# Mutating a minibinder against a Paenibacillaceae matrixin

A tyrosine on a short helix is the landmark of this site on the target, a matrixin from Paenibacillaceae. An alanine and a methionine share its helix, and nearby strands carry more tyrosines. The binder is an 82-residue minibinder. All structures and outcomes here are computed predictions, with nothing measured experimentally.

Target sequence: MMKKKISILLTMFTLFAFLTSTNALAHEMYFTQSGSTITTLPLRWTPKNTTTGRLKVLINKQSLTGSWATYFEDARTAWHSSSVPGEFTTTTTTPVPNTYMVTTTQQYWDAMYPDGPFSETLGVTELYDTNGSAINSYATANASTKQIKGANIYLNPSPSSTTAFTYRFTMSHELGHVLALGHSHLPQYSPANTSTDPSIMSYDYFGLGLSYSPQTHEVNDVKNMYGY

Starting binder: MKTVRITLPPPKKDKSGDEVYGIVLFPQNSDDDNTAKFPYASFPIYLAELEKNGGEAETEADGRRFRVRLLSDDKAEVEELD

A model of the two together, with the target as the first chain:
């Protein structure tokens, strides 16, 4: 009697543990690492199309100028037509945008991102929680509601000599951060973060110059994070 | 004369360690209902300049002049100057 009850309990525990281990982990935007321990914050984009259940990214692009304006639509279209369960559309005032593209002034960019226009950083995504608080670091993410209602994408106004691919990739990469996707080349994704598992959230993949479109990796991360 | 109220972002430190507000005039940052009062603008405002001038600072960005005046710990009024 006792051995039979213990065996049934062990079987149920084993099945539960097996079921809980079948999901792939997504790359989260904010994490800390201490030795082998990784701690992530579950930031989630909340706007949805209530009819389809797809994530709703509604973008005001009015501030875009020069090459940013030229190549933004390529990146947006790549996301919108992808298998990612989201819609990436534009508006000016009605319906009210939840995401704003911002070509900053040089004065703003140089002060806020001191590595200047020749750094690897050409765009930065700042998220806004349901209280309207800005999220732009682990500390602000940790203090937030973790429910994201909006985003700004700040763009370097005078990037160094750069190509159409770099503009497109930067835009596409930052749209991934709007959905709270993290960098896939960091510890959560090592060592398979290159041509064998392509991801626009990887700087290693950017260096290959192959695609700016969301990959299967982004589709899987979004599905895992949002339960699609 | 055009003015808008904003919620100040948390300040950051620049490369020299000086505390700075990154001011962006967008709907996300405006307390006013009419976010189209200003064309999009962005500029830094240093906390030291605010303290030096009793909670007020002036700056120029892309040939446009602005005055920022603190209303509280996290609120400010921005005026574009002629």
């Amino acid at each position: 009697m006792m051995k039979k009850k213990i065996s049934i309990l062990l079987t149920m525990f084993t099945l539960f543990a097996f079921l809980t281990s079948t999901n792939a982990l997504a790359h989260e935007m904010y994490f800390t690492q201490s030795g082998s321990t990784i701690t992530t914050l579950p930031l989630r984009w909340t706007p949805k199309n209530t009819t389809t259940g797809r994530l709703k990214v509604l973008i005001n692009k009015q501030s875009l100028t020069g090459s940013w304006a030229t190549y933004f639509e390529d990146a947006r279209t790549a996301w919108h037509s992808s298998s990612v369960p989201g819609e990436f559309t534009t508006t000016t005032t009605t319906p009210v945008p939840n995401t704003y593209m911002v070509t900053t002034t040089q004065q703003y960019w140089d002060a806020m991102y001191p590595d200047g226009p020749f750094s690897e950083t050409l765009g930065v995504t700042e998220l806004y929680d349901t209280n309207g608080s800005a999220i732009n670091s682990y500390a602000t993410a940790n203090a937030s509601t973790k429910q994201i209602k909006g985003a700004n994408i700040y763009l370097n106004p005078s990037p160094s000599s750069t190509t159409a691919f770099t503009y497109r990739f930067t835009m596409s990469h930052e749209l991934g951060h709007v959905l709270a996707l993290g960098h896939s080349h960091l510890p959560q994704y090592s060592p398979a973060n290159t041509s064998t598992d392509p991801s626009i959230m990887s700087y290693d993949y950017f260096g290959l110059g192959l695609s700016y479109s969301p990959q299967t990796h982004e589709v899987n991360d979004v599905k895992n994070m949002y339960g699609y | 004369m055009k003015t808008v109220r904003i919620t100040l972002p948390p300040p950051k430190k620049d490369k020299s360690g000086d505390e700075v507000y990154g001011i962006v005039l967008f709907p996300q940052n405006s307390d006013d209902d009419n976010t189209a009062k200003f064309p999009y603008a962005s500029f830094p405002i240093y906390l030291a300049e605010l303290e030096k001038n009793g909670g007020e600072a002036e700056t120029e960005a892309d040939g446009r002049r602005f005055r920022v005046r603190l209303l509280s710990d996290d609120k400010a009024e921005v005026e574009e100057l002629d």

At the start, binder Val24 and Ser42 rest against that tyrosine, target Tyr108, while binder loop residues Phe26 to Gln28 cover target Tyr100 and Val102. Each trial mutates the parent, meaning the best design so far.

## Trial 1: Val24 to Phe

In the Val24 to Phe variant, the predicted interaction with the target is weakened. The valine, on binder strand 3, sits against target Tyr108 and Tyr154. The mutant cannot be placed reliably, but a reasonable inference is that a phenyl ring is too large for that space.

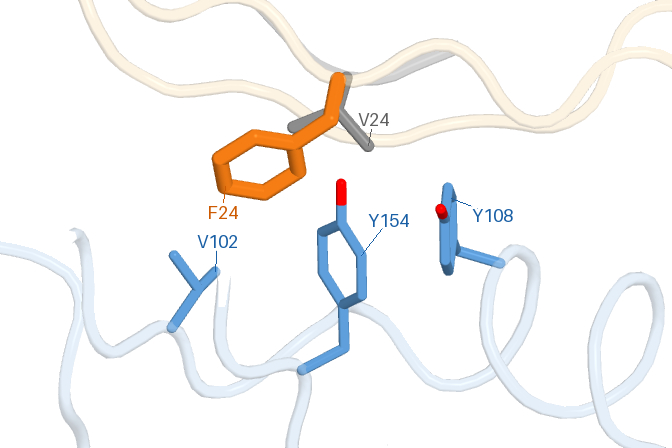
Binder Val24 to Phe, with the old side chain gray, the new one orange, and target Val102, Tyr108 and Tyr154 blue. Throughout, dashed lines are the polar contacts of just the one model drawn; the text counts only contacts that most of the models share.

## Trial 2: Gly22 to Met, Asn29 to Met, Tyr40 to Leu, Glu60 to Tyr

With Gly22 to Met, Asn29 to Met, Tyr40 to Leu and Glu60 to Tyr in place, the binder is predicted to bind more loosely. In the parent, loop residue Tyr40 leans on target Ser63, while the other three only graze the target. No dependable complex emerges, and the blame cannot be divided among the four.

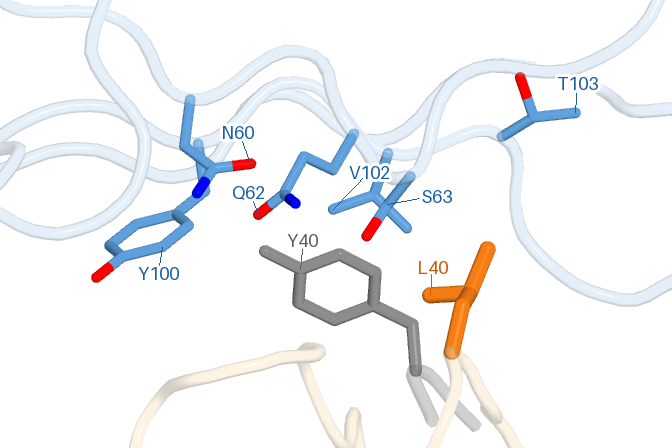
Binder Tyr40 to Leu, near target Ser63, Tyr100, Val102 and Thr103.

## Trial 3: Phe26 to His

The predicted effect of Phe26 to His, judged against the parent, is about neutral. This loop position trades a nonpolar contact with target Val102 for contacts with target Tyr100 and Asn152, including a hydrogen bond to the latter. The exchange apparently evens out, and the parent keeps Phe26.

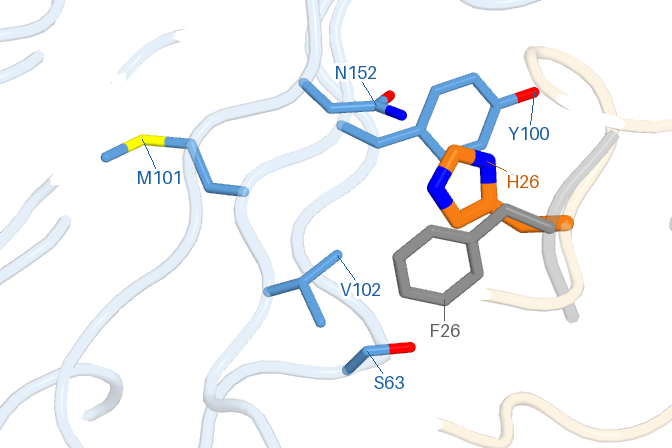
Binder Phe26 to His, with target Tyr100, Val102 and Asn152.

## Trial 4: Ile23 to Gly, Asp62 to Lys

In the variant with Ile23 to Gly and Asp62 to Lys, the modelled interaction is weakened. Binder Ile23 only brushes target Tyr108, and loop residue Asp62 lies against target Thr105. The new arrangement is uncertain. Glycine may loosen strand 3, or the charge reversal may be unwelcome.

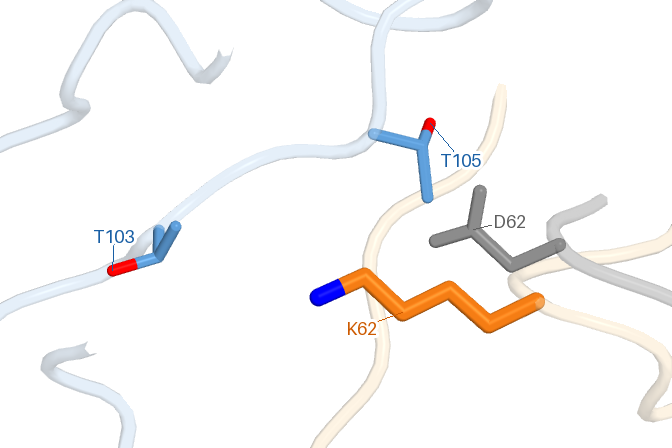
Binder Asp62 to Lys, beside target Thr103 and Thr105.

## Trial 5: Phe43 to Tyr

Once Phe43 is changed to Tyr, the binder is expected to bind far more loosely. This strand 4 residue makes only glancing contact with target Thr105, Gln107 and Tyr108, which does not explain the loss. The mutant has no trustworthy docking, perhaps because the added hydroxyl disturbs the binder's own packing.

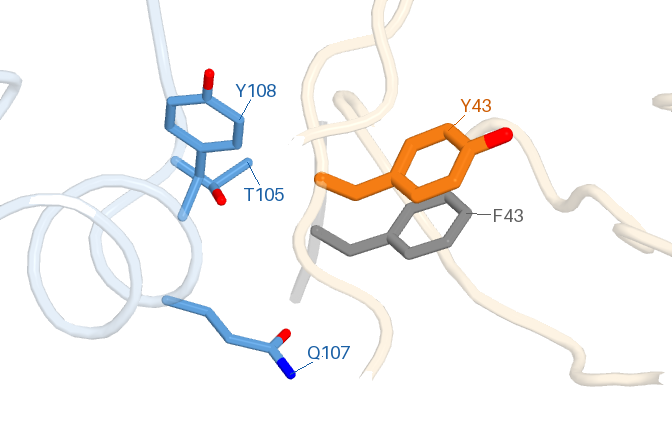
Binder Phe43 to Tyr, with target Thr105, Gln107 and Tyr108.

## Trial 6: Gly22 to Leu

The computed effect of Gly22 to Leu is a reduction in binding. The glycine, on strand 3, skims target Tyr108 and Met112. Where the leucine would sit is unresolved, but its bulk may hold the strand away from the target helix.

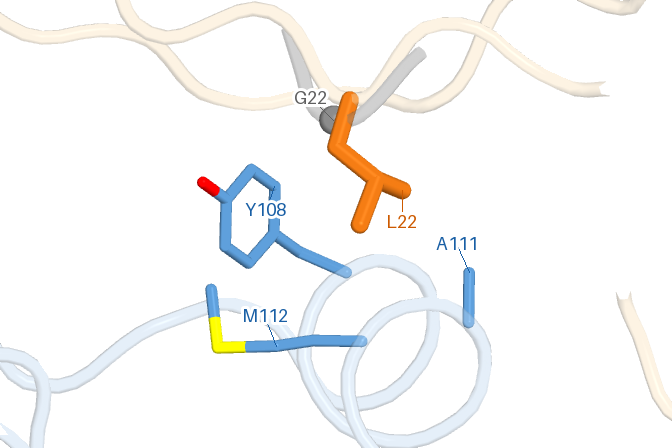
Binder Gly22 to Leu, near target Tyr108, Ala111 and Met112.

## Trial 7: Lys75 to Glu

In the Lys75 to Glu variant, the predicted interaction is preserved. Neither side chain on strand 7 keeps contact with the target. The binder nevertheless shifts: its Lys15 gains a salt bridge to target Asp115, while its Gln28 leaves target Tyr128. These changes may offset each other, and the mutation is not kept.

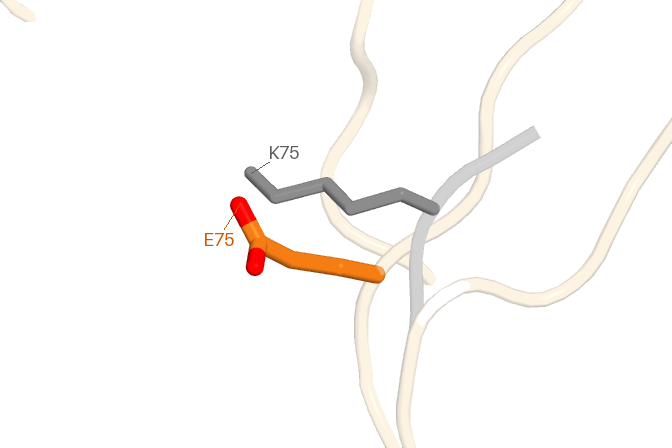
Binder Lys75 to Glu, with no target residue close enough to draw.

## Trial 8: Tyr46 to Phe

With Tyr46 to Phe in place, the binder is predicted to hold the target far more loosely. Tyr46, on strand 4, hardly reaches target Ala111, and the mutant finds no convincing position. The contacts offer no explanation, though the lost hydroxyl might support the binder's fold.

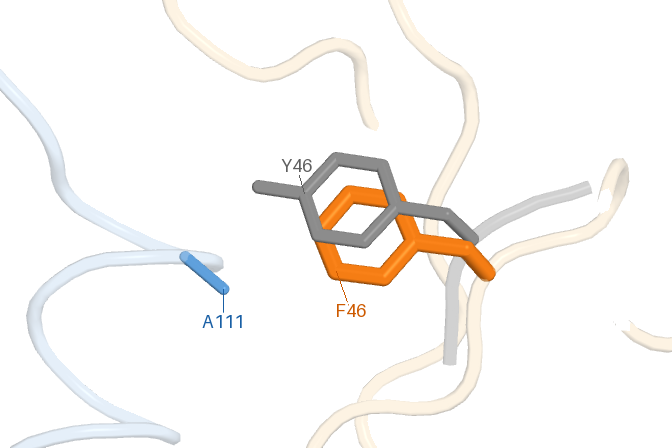
Binder Tyr46 to Phe, beside target Ala111.

## Trial 9: Gly54 to Asp

The predicted effect of Gly54 to Asp on binding is a large improvement, and this variant becomes the parent. The loop position has no lasting target contact before or after, although binder Phe26 now also meets target Asn152. That hardly explains so large a gain. Aspartate may act indirectly, by restricting a flexible loop.

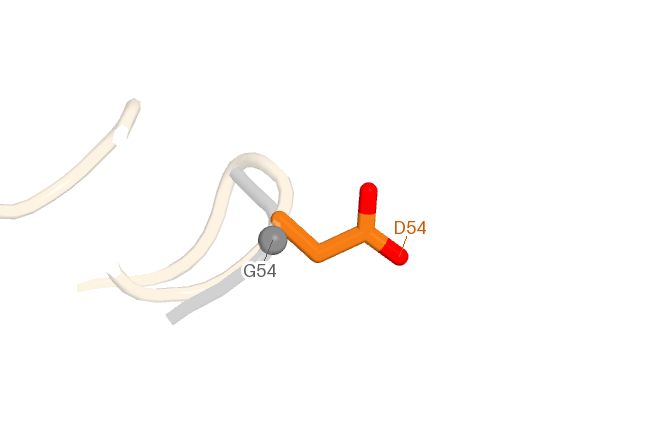
Binder Gly54 to Asp, with no target residue within drawing range.

## Trial 10: Ile23 to Val

In the Ile23 to Val variant, the computed interaction is weakened. Either side chain just grazes target Tyr108. Elsewhere, binder Pro9 and Pro10 gain contacts with target Ala134 and Thr140, while binder Ala61 and Asp62 come off target Thr105. The smaller side chain may alter how the sheet sits.

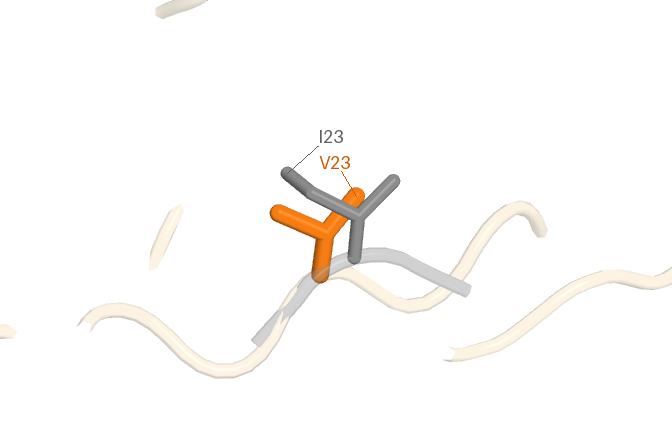
Binder Ile23 to Val, with no target residue near enough to show.

## Trial 11: Ile6 to Val, Ile23 to Val, Ser42 to Val, Ala61 to Ser

Once Ile6 to Val, Ile23 to Val, Ser42 to Val and Ala61 to Ser are made, the binder is predicted to bind more tightly. All four carry forward.

On strand 4, Ser42 gives up its hydrogen bonds with target Thr105, and the valine instead nestles against target Thr104 while keeping the Tyr108 contact. Binder residues 61 and 62 ease off target Thr105, position 6 stays out of contact, and position 23 remains marginal. Binder Pro9, Val20 and Pro44 gain contacts with target Ala134, Ala111 and Tyr108, respectively.

Nonpolar packing around the helix plausibly outweighs the lost hydrogen bonds, but no variant isolates Val42. Notice that Ile23 to Val, unfavorable alone, is tolerated in this company.

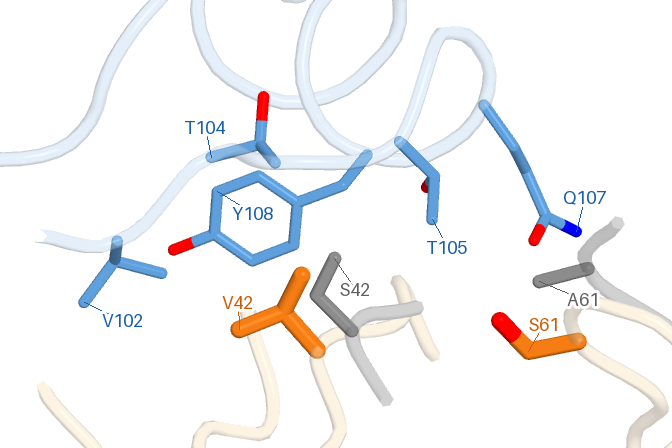
Binder Ser42 to Val and Ala61 to Ser, with target Thr104, Thr105, Gln107 and Tyr108.

## Trial 12: Phe26 to Ser, Gln28 to Ile

The modelled effect of Phe26 to Ser with Gln28 to Ile is roughly neutral, so the parent stands. Serine replaces the ring's contacts with target Ser63, Tyr100 and Val102 by a hydrogen bond to target Asn152. Isoleucine loses the hydrogen bond to the backbone of target Asn98 but retains most of glutamine's packing. Binder Thr7 also gains a hydrogen bond to the backbone of target Gly132, so gains may balance losses.

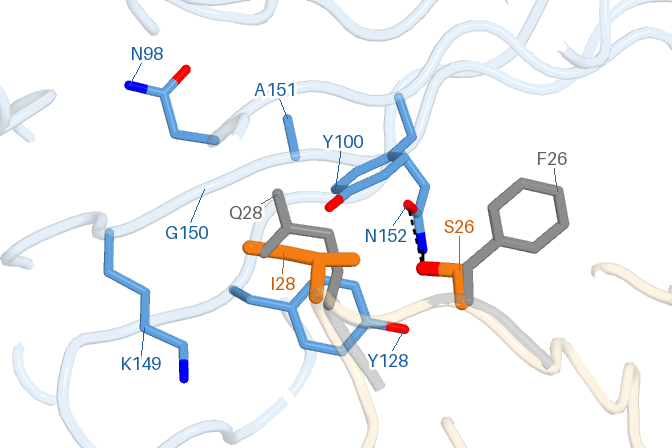
Binder Phe26 to Ser and Gln28 to Ile, with target Asn98, Tyr100, Tyr128 and Asn152.

## Trial 13: Gly22 to Ala, Phe43 to Val, Pro44 to Val, Ser61 to Val

In the variant combining Gly22 to Ala, Phe43 to Val, Pro44 to Val and Ser61 to Val, the predicted interaction is greatly weakened. Binder Ala22 gains packing with target Tyr108 and Met112, and binder Lys15 forms a salt bridge with target Asp110. However, binder position 44 loses target Ala111, binder Val20 loses target Ala111 and Met112, and binder Pro9 loses target Ala134. Positions 43 and 61 have little contact either way. Poorer coverage of the helix is a possible cause, though no single mutation can be blamed.

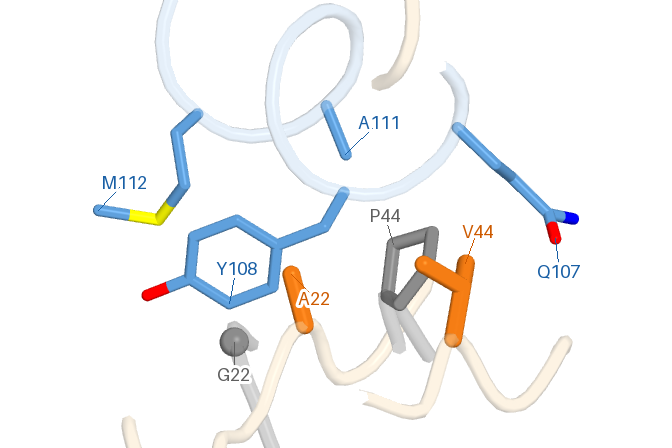
Binder Pro44 to Val and Gly22 to Ala, with target Gln107, Tyr108, Ala111 and Met112.

## Trial 14: Gln28 to Phe

With Gln28 changed to Phe, the binder is expected to bind more loosely. Glutamine hydrogen-bonds to the backbone of target Asn98 and fits among target Tyr100, Tyr128 and Gly150 to Asn152. Phenylalanine loses all of this and merely brushes target Thr93. Since isoleucine stays in this niche, the trouble is probably the ring's size and shape.

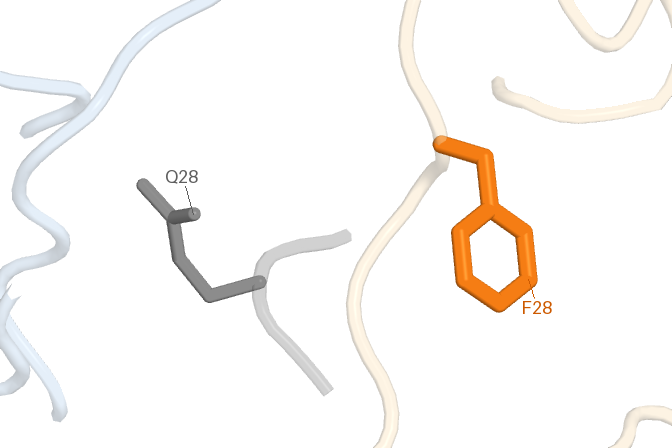
Binder Gln28 to Phe, with the old binder laid onto the new pose and no target residue close enough to draw.

## Trial 15: Val4 to Ile, Phe26 to Leu

The predicted effect of Val4 to Ile with Phe26 to Leu is an improvement on the parent, and both are kept. Position 4, on strand 1, has no stable target contact in either form. Leu26 retains target Tyr100 but drops target Ser63 and Val102, so added contact does not explain the gain. An easier loop fit or better internal packing could be responsible.

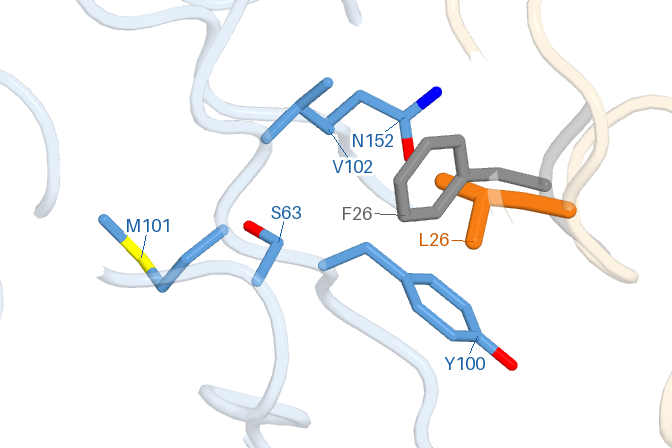
Binder Phe26 to Leu, with target Ser63, Tyr100 and Val102.

## What this target wants

The best design comes from trial 15 and is predicted to bind far better than the start. It carries Val4 to Ile, Ile6 to Val, Ile23 to Val, Phe26 to Leu, Ser42 to Val, Gly54 to Asp and Ala61 to Ser.

Final binder: MKTIRVTLPPPKKDKSGDEVYGVVLLPQNSDDDNTAKFPYAVFPIYLAELEKNDGEAETESDGRRFRVRLLSDDKAEVEELD

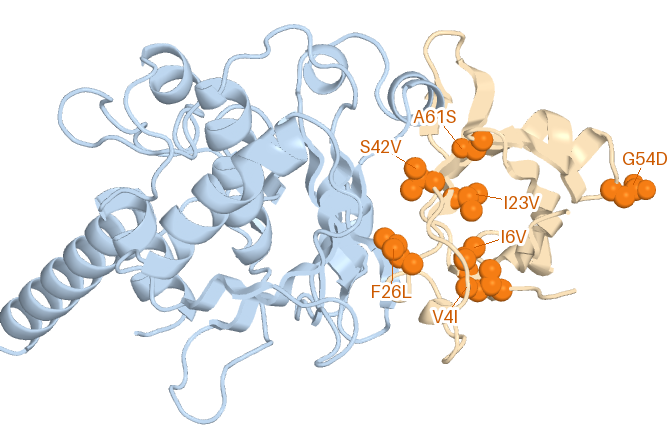
The final complex, with the target pale blue, the binder pale orange and side chains that differ from the start as orange spheres.

The predictions favor compact nonpolar side chains against the target helix: binder Val20, Val24, Val42 and Pro44 together cover target Tyr108, Ala111 and Met112. Just beyond, binder Lys15 supplies a positive charge for target Asp115.

Around target Tyr100 and Tyr128, they favor a loop that mixes packing with hydrogen bonds. Binder Leu26 and Pro27 lie on target Tyr100, binder Gln28 bonds to the target backbone, and binder Asn29 bonds to target Tyr128 and Asn152. Nearby, binder Tyr40 covers target Ser63 and Val102. Position 26 appears tolerant of varied side chains.

The predictions argue against bulk at binder positions 22 and 24, and against a phenyl ring at 28. They also favor keeping Phe43, Tyr46 and Asp54, where single mutations have large computed effects despite little or no contact with the target.